An exposed isoleucine, set on a strand between a lysine and an aspartate, offered a hydrophobic foothold in an otherwise largely charged site. The target was a bacterial OB-fold domain-containing protein from Endozoicomonas, and the binder was a nanobody of 125 residues. Nothing was measured at the bench; all structures and effects on binding were computed.

Target sequence: MNKTLTAFLAASTIALTTGNAFAEYTGPGSTPKISDVASINKNPIDDTQVELTGYLTKKIDKETYLFSDGKDSIQVEIDSEDLPHVSINEKTQVKISGEVEAGSFETTEIEVEKISII

Starting nanobody: QVQLVESGGGLVQPGGSLRLSCAASGFDFDDKLMNWVRQPPGKGLEWVSDINQDGTDKTYADSVEGRFTIIRDNDKKMVYLQMTSLKTEDTAVYYCARGYAYYSEDGGGFNFDYEGQGTQVTVSS

Folding the sequences together gives this model.
Amino acid sequence: MNKTLTAFLAASTIALTTGNAFAEYTGPGSTPKISDVASINKNPIDDTQVELTGYLTKKIDKETYLFSDGKDSIQVEIDSEDLPHVSINEKTQVKISGEVEAGSFETTEIEVEKISII
Amino acid sequence: QVQLVESGGGLVQPGGSLRLSCAASGFDFDDKLMNWVRQPPGKGLEWVSDINQDGTDKTYADSVEGRFTIIRDNDKKMVYLQMTSLKTEDTAVYYCARGYAYYSEDGGGFNFDYEGQGTQVTVSS
């Protein structure tokens, strides 16, 4: 069933981000990262690098969350060891980066490599 | 083998109450967001409610909020739906399911795994 859910909250938190910054080369020759969820859902390409800002709106499974950027949602996998060392919830704004996992599997998802609080 | 077995449906008058049960086996139930979904006659599935892993966060469709309560018992691997103030539009086959419903600017959607036969609720005037 296709049903509009009214539970999405775009509320900003006042939490300051102190996450670890990893240096990456972003100059000529680097591959741009996809930065919006809708683009991924419309044309999921396996191994595509993504960097998304939004919210983990629900925990679906032990290491599986629903992530929303305010416009669209996607399933993400985050190893427990990679979560921030402070408590986060559905109102905590985060930045995630990782890869699209798509193919003959049932659900397109993001394999998250890094997550930080903004 | 994953199994979800729904029960507790029946015929009830408007304003009445029913409690649905869902017995789960074959998966790590305690780790899953659990849902009730329903299929009214001649219509597609509608999401009804979900409950997080430890039961501390429950959400409901607007049409049932205030009348239905979702409950889980992780020791018994059970999900329940306590329904009160039933209306004829609540008539449907009810399923419990793993998965989720979500919001989108295009109206939202869902991804549910439902394995059982469901349980029929009929609210007749």

Numbering ran sequentially along each chain, not by an antibody scheme. At the start, the binder's Leu33 lay against that isoleucine, Ile60, and their backbones shared a hydrogen bond. Binder Tyr100 covered target Ile60 and Leu66, while binder Lys32 and Asp50 formed salt bridges with target Asp61 and Lys58, respectively. Each mutant was made from, and compared with, the best design so far, called the parent sequence.

## Mutant 1: Q53E/G107K

Introducing Q53E/G107K gave a large decline in predicted binding. Binder Gln53 had hydrogen-bonded to the backbone of target Lys59, Gly107 had no steady contact, and the mutant could not be placed reliably on the target. Glutamate lacks glutamine's hydrogen-bond donor and lysine restricts a loop more than glycine does, so either edit might have been responsible.

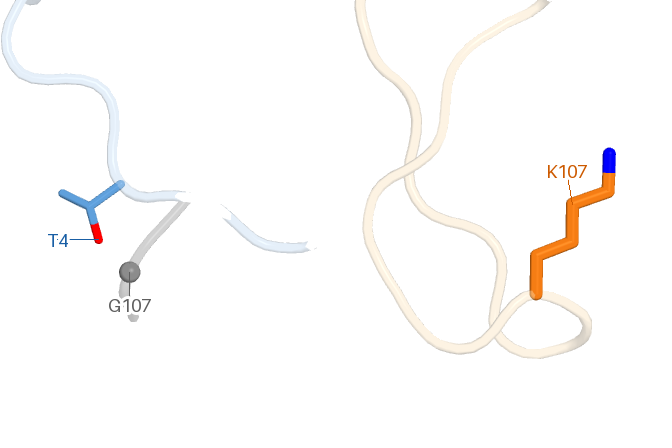
G107K near target Thr4, with the old residue in gray, the new side chain in orange and the target in blue. Throughout, dashed lines are the polar contacts of just the one model drawn; the discussion ignores those that don't recur across predictions.

## Mutant 2: Y103V/E105S

Once Y103V/E105S was made, binding was expected to increase, and this mutant became the parent sequence. The pose shifted, and binder Val103, like the tyrosine before it, only grazed the target. Binder Ser105 kept the backbone hydrogen bond to target Lys71 and added one from its backbone to Asp72. Removing a negative charge beside that aspartate may have helped, although neither edit was tested alone.

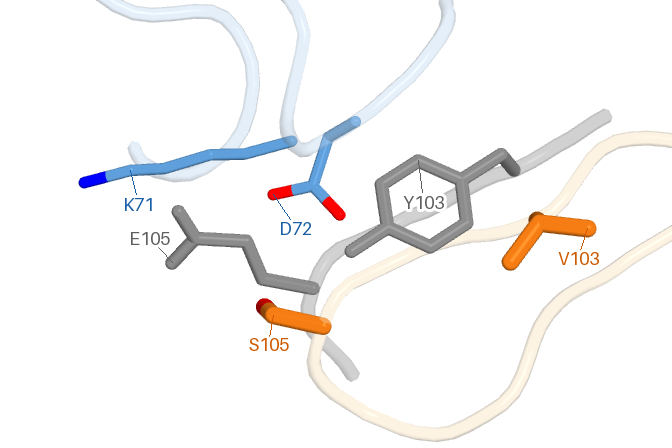
Y103V/E105S beside target Lys71 and Asp72.

## Mutant 3: D31F/Y114Q

When D31F/Y114Q went ahead, the parent sequence remained by far the better predicted binder. Binder Asp31 had sat near the like charge of target Asp61, so replacing it might have seemed helpful, and Tyr114 had made no lasting contact. Yet the mutant found no dependable pose, a result the old contacts did not explain.

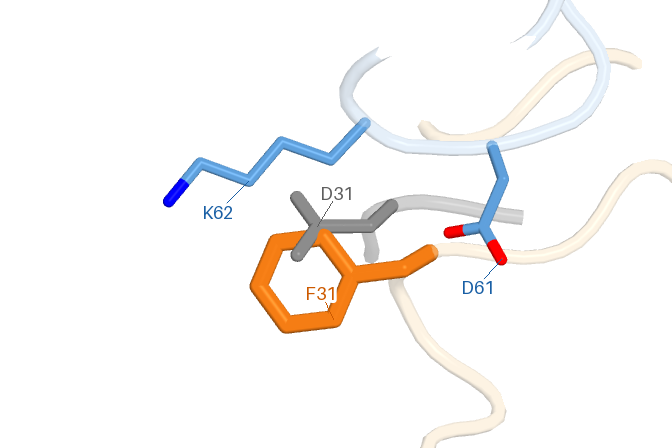
D31F beside target Asp61 and Lys62.

## Mutant 4: D50T/F110L

By prediction, D50T/F110L left the nanobody binding far less tightly. Binder Asp50 had paired with target Lys58, whereas Phe110 had no consistent partner, and no convincing complex emerged after the edits. Neutral threonine cannot form a salt bridge, which offered a likely cause without excluding an effect of F110L.

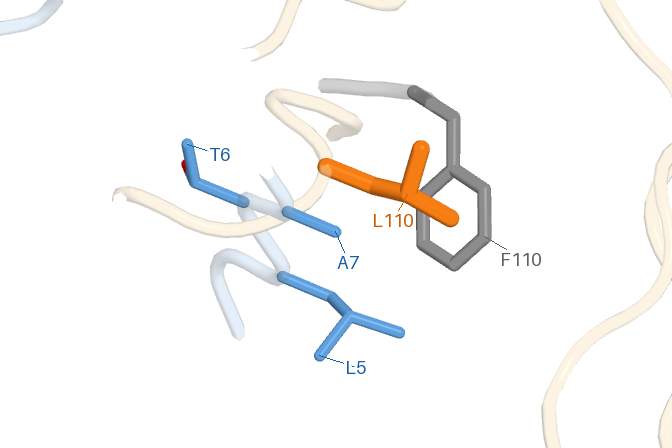
F110L near target Leu5, Thr6 and Ala7.

## Mutant 5: G108F/Y114Q

The computed outcome of G108F/Y114Q was a more stable complex, and both edits were carried forward. Neither position touched the target steadily before or after. The pose shifted and binder Ser104 lost its packing against target Asp72, so the contacts did not account for the gain. Because Y114Q was tolerated here, D31F became the likelier source of the loss in mutant 3.

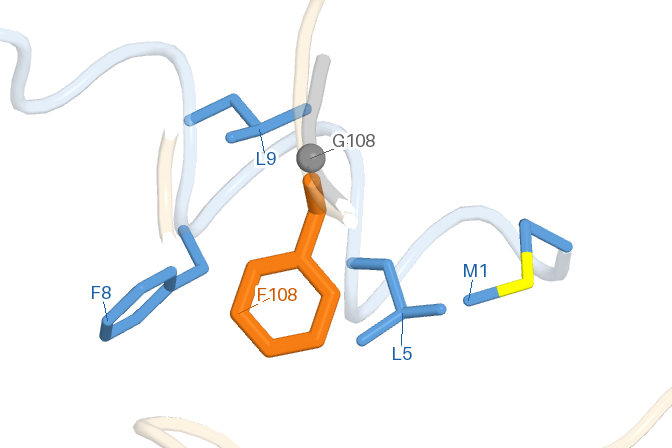
G108F with target Met1, Leu5, Phe8 and Leu9.

## Mutant 6: L33I/Y100F

Introducing L33I/Y100F brought a steep fall in modelled binding, with no trustworthy pose. Both original residues had rested on target Ile60, and in this parent sequence binder Tyr100 also hydrogen-bonded to target Gln75. Phenylalanine lacks the hydroxyl for that bond, while isoleucine branches closer to the backbone than leucine and might have disturbed the pairing with Ile60. The two effects could not be separated.

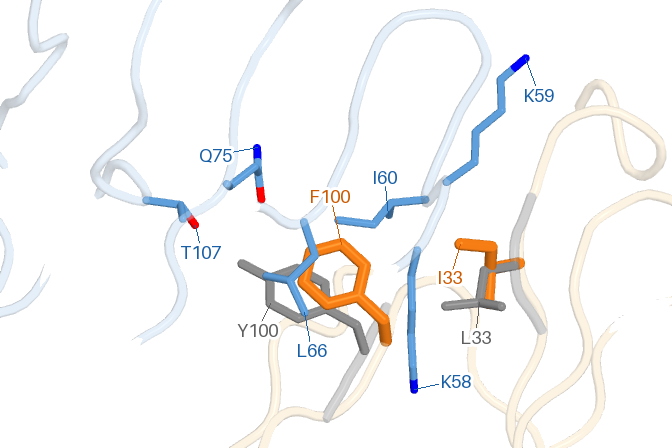
L33I/Y100F among target Lys58, Lys59, Ile60, Leu66, Gln75 and Thr107.

## Mutant 7: Y102E/V103L

With Y102E/V103L in place, binding was expected to drop far below that of the parent sequence. Binder Tyr102 had leaned on target Ser73, and Val103 had brushed Lys71 through Ser73; the mutant's placement was uncertain. Trading an aromatic ring for a carboxylate near target Asp72 was a plausible cost, though the larger leucine could also have contributed.

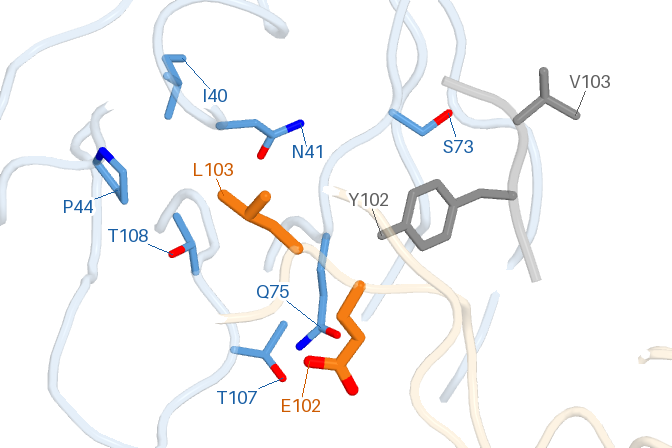
Y102E/V103L with target residues including Asn41, Ser73, Gln75 and Thr107.

## Mutant 8: Q53M

When Q53M was applied, the parent sequence stayed the better binder in the prediction. In a shifted pose, binder Met53 lay along target Lys59, Ile60 and Asp61 but lacked glutamine's hydrogen bond to the Lys59 backbone. Broader packing apparently did not repay the loss of one well-placed polar bond.

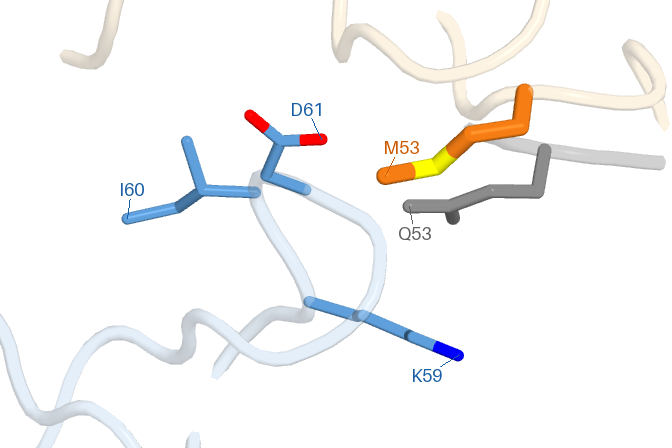
Q53M beside target Lys59, Ile60 and Asp61.

## Mutant 9: Q53L/S104N

As modelled, Q53L/S104N left the nanobody binding about as tightly, and the parent sequence was retained. Binder Leu53 still touched target Lys59 but gave up the hydrogen bond. Where binder Ser104 had made only glancing contact, Asn104 settled against target Asp72 and bonded to the Ser73 backbone, and binder Ser105 regained its backbone bond to target Lys71. A loss at one position may have cancelled a gain at the other.

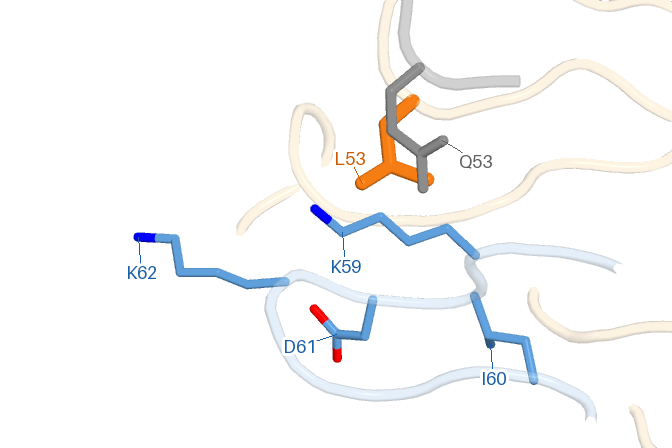
Q53L beside target Lys59, Ile60, Asp61 and Lys62.

## Mutant 10: S105D/G107L

The predicted outcome of S105D/G107L was a greatly destabilized complex. Binder Ser105 had hydrogen-bonded to target Asp72 through both backbone and side chain, but Asp105 scarcely reached Lys71 and Asp72. Repulsion between aspartates would fit the earlier gain when glutamate left this position. Binder position 107 had no steady contact either way, though losing its glycine might have strained the loop.

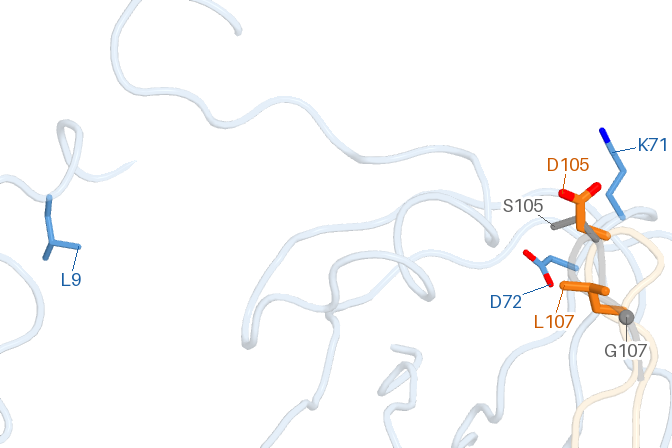
S105D/G107L with target Leu9, Lys71 and Asp72.

## Mutant 11: S104N

Introducing S104N alone improved predicted binding, and the edit joined the parent sequence. Binder Asn104 again replaced serine's light touch with packing against target Asp72 and a hydrogen bond to the Ser73 backbone, probably because its amide reached farther than the hydroxyl. This result implied that Q53L had offset the benefit in mutant 9.

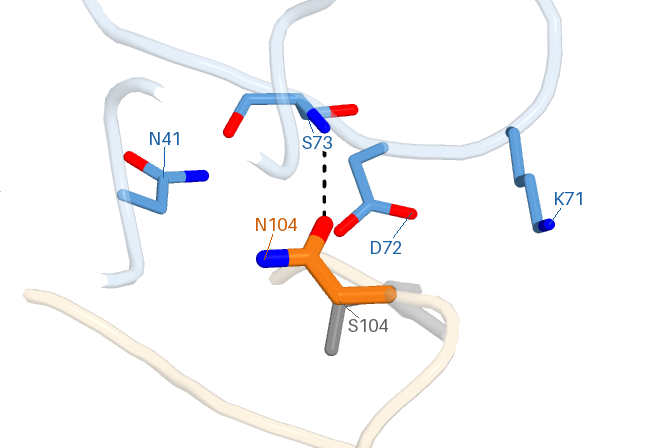
S104N among target Asn41, Lys71, Asp72 and Ser73.

## Mutant 12: D50E/Y102P

Once D50E/Y102P was considered, binding was expected to decrease sharply. Binder Asp50 had bridged to target Lys58, and Tyr102 by now only skimmed target Leu66 and Ser73; the mutant had no well-defined pose. Glutamate kept the charge but may have carried it too far, or proline may have distorted the loop.

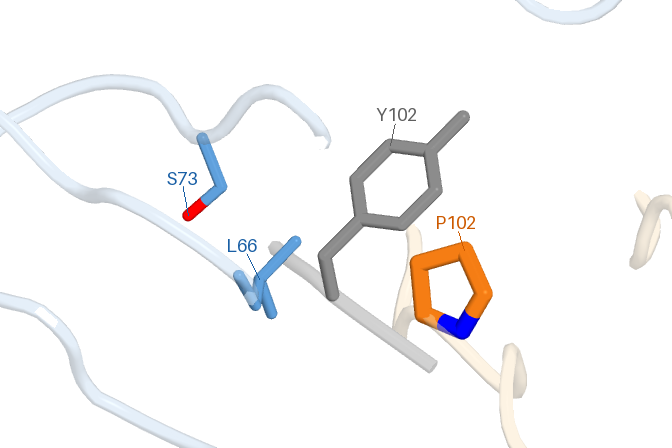
Y102P near target Leu66 and Ser73.

## Mutant 13: D31Y/N111F

When D31Y/N111F went ahead, the parent sequence was computed to be much the better binder, and the mutant could not be positioned with confidence. Phenylalanine could not reproduce the hydrogen bond from binder Asn111 to target Thr107. As in mutant 3, an aromatic ring may also have fitted poorly at binder position 31, despite removing the like charge near target Asp61.

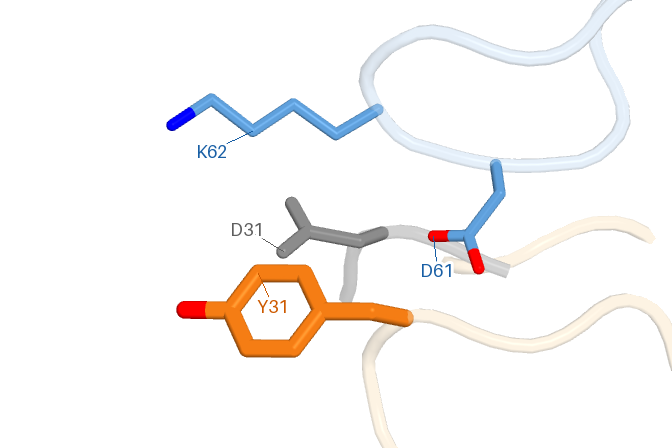
D31Y beside target Asp61 and Lys62.

## Mutant 14: Y100H/N104H

Y100H/N104H was predicted to leave the nanobody binding much less tightly, and no reliable complex was obtained. Binder Tyr100 had spanned target Ile60, Leu66 and Gln75, while Asn104 had engaged Asp72 and Ser73. Histidine is shorter and more polar than tyrosine, and bulkier than asparagine, so it could have been a poor fit at either site.

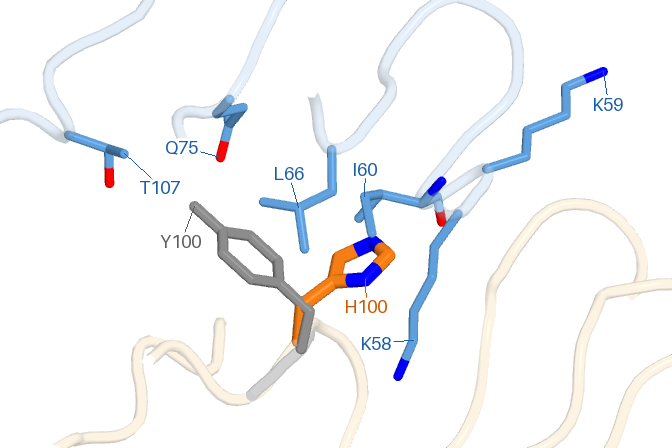
Y100H among target Lys58, Lys59, Ile60, Leu66, Gln75 and Thr107.

## Mutant 15: A101S

The modelled outcome of A101S was a complex of about the same stability, and the edit was not kept. Binder Ala101 had lightly touched target Lys58 and Leu66, whereas Ser101 hydrogen-bonded to Lys58 through its backbone. The new bond perhaps did little more than replace one with water.

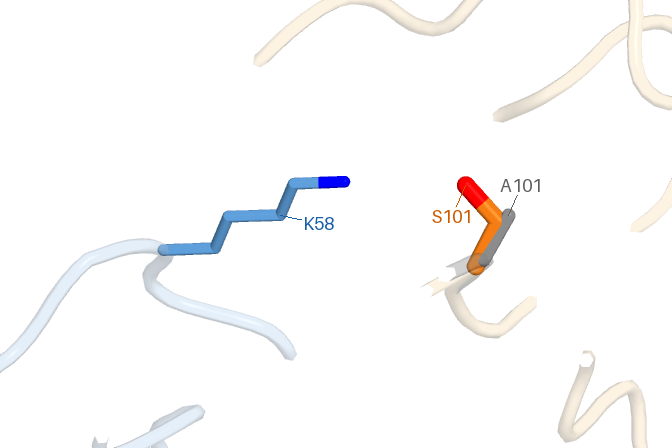
A101S beside target Lys58.

## The resulting design

The best design overall was mutant 11, which carried Y103V/S104N/E105S/G108F/Y114Q. It was predicted to bind far better than the starting nanobody, with a confidently modelled interface.

Final nanobody: QVQLVESGGGLVQPGGSLRLSCAASGFDFDDKLMNWVRQPPGKGLEWVSDINQDGTDKTYADSVEGRFTIIRDNDKKMVYLQMTSLKTEDTAVYYCARGYAYVNSDGFGFNFDQEGQGTQVTVSS

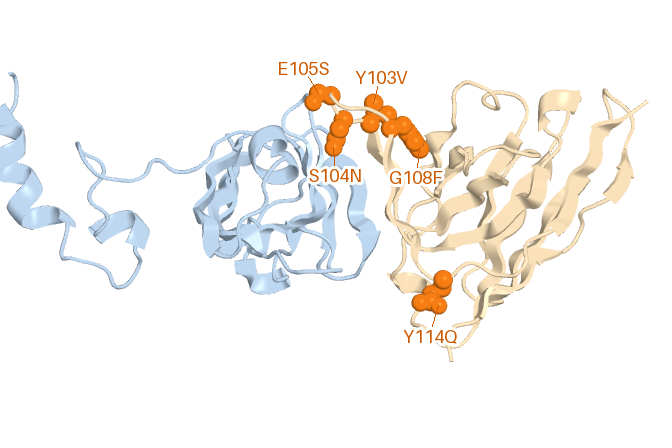
The whole final complex, with the target in pale blue, the binder in pale orange and the side chains that differ from the start as orange spheres.

The predictions favored a hydrophobic center with matched charges around it. Binder Leu33 and Tyr100 covered target Ile60, with the tyrosine also reaching Leu66 and bonding to Gln75, while binder Lys32 and Asp50 met target Asp61 and Lys58. Support for these residues came from their persistent contacts and, except for the unedited Lys32, from double mutants.

Around that center, the predictions favored neutral hydrogen-bonding side chains. The clearest cases were the binder's amides, Gln53 and Asn104, directed at the backbones of target Lys59 and Ser73. Binder Ser105 at target Asp72 and binder Asn111 at target Thr107 fitted the same pattern, whereas Val103, Phe108 and Gln114 accompanied gains without clear interface roles.

Hydrophobic replacements for binder Gln53 were disfavored. On the weaker evidence of paired edits, so were aromatic rings at position 31, acids at 105, the loss of Gly107 or Tyr102, and even conservative changes at 33, 50 and 100.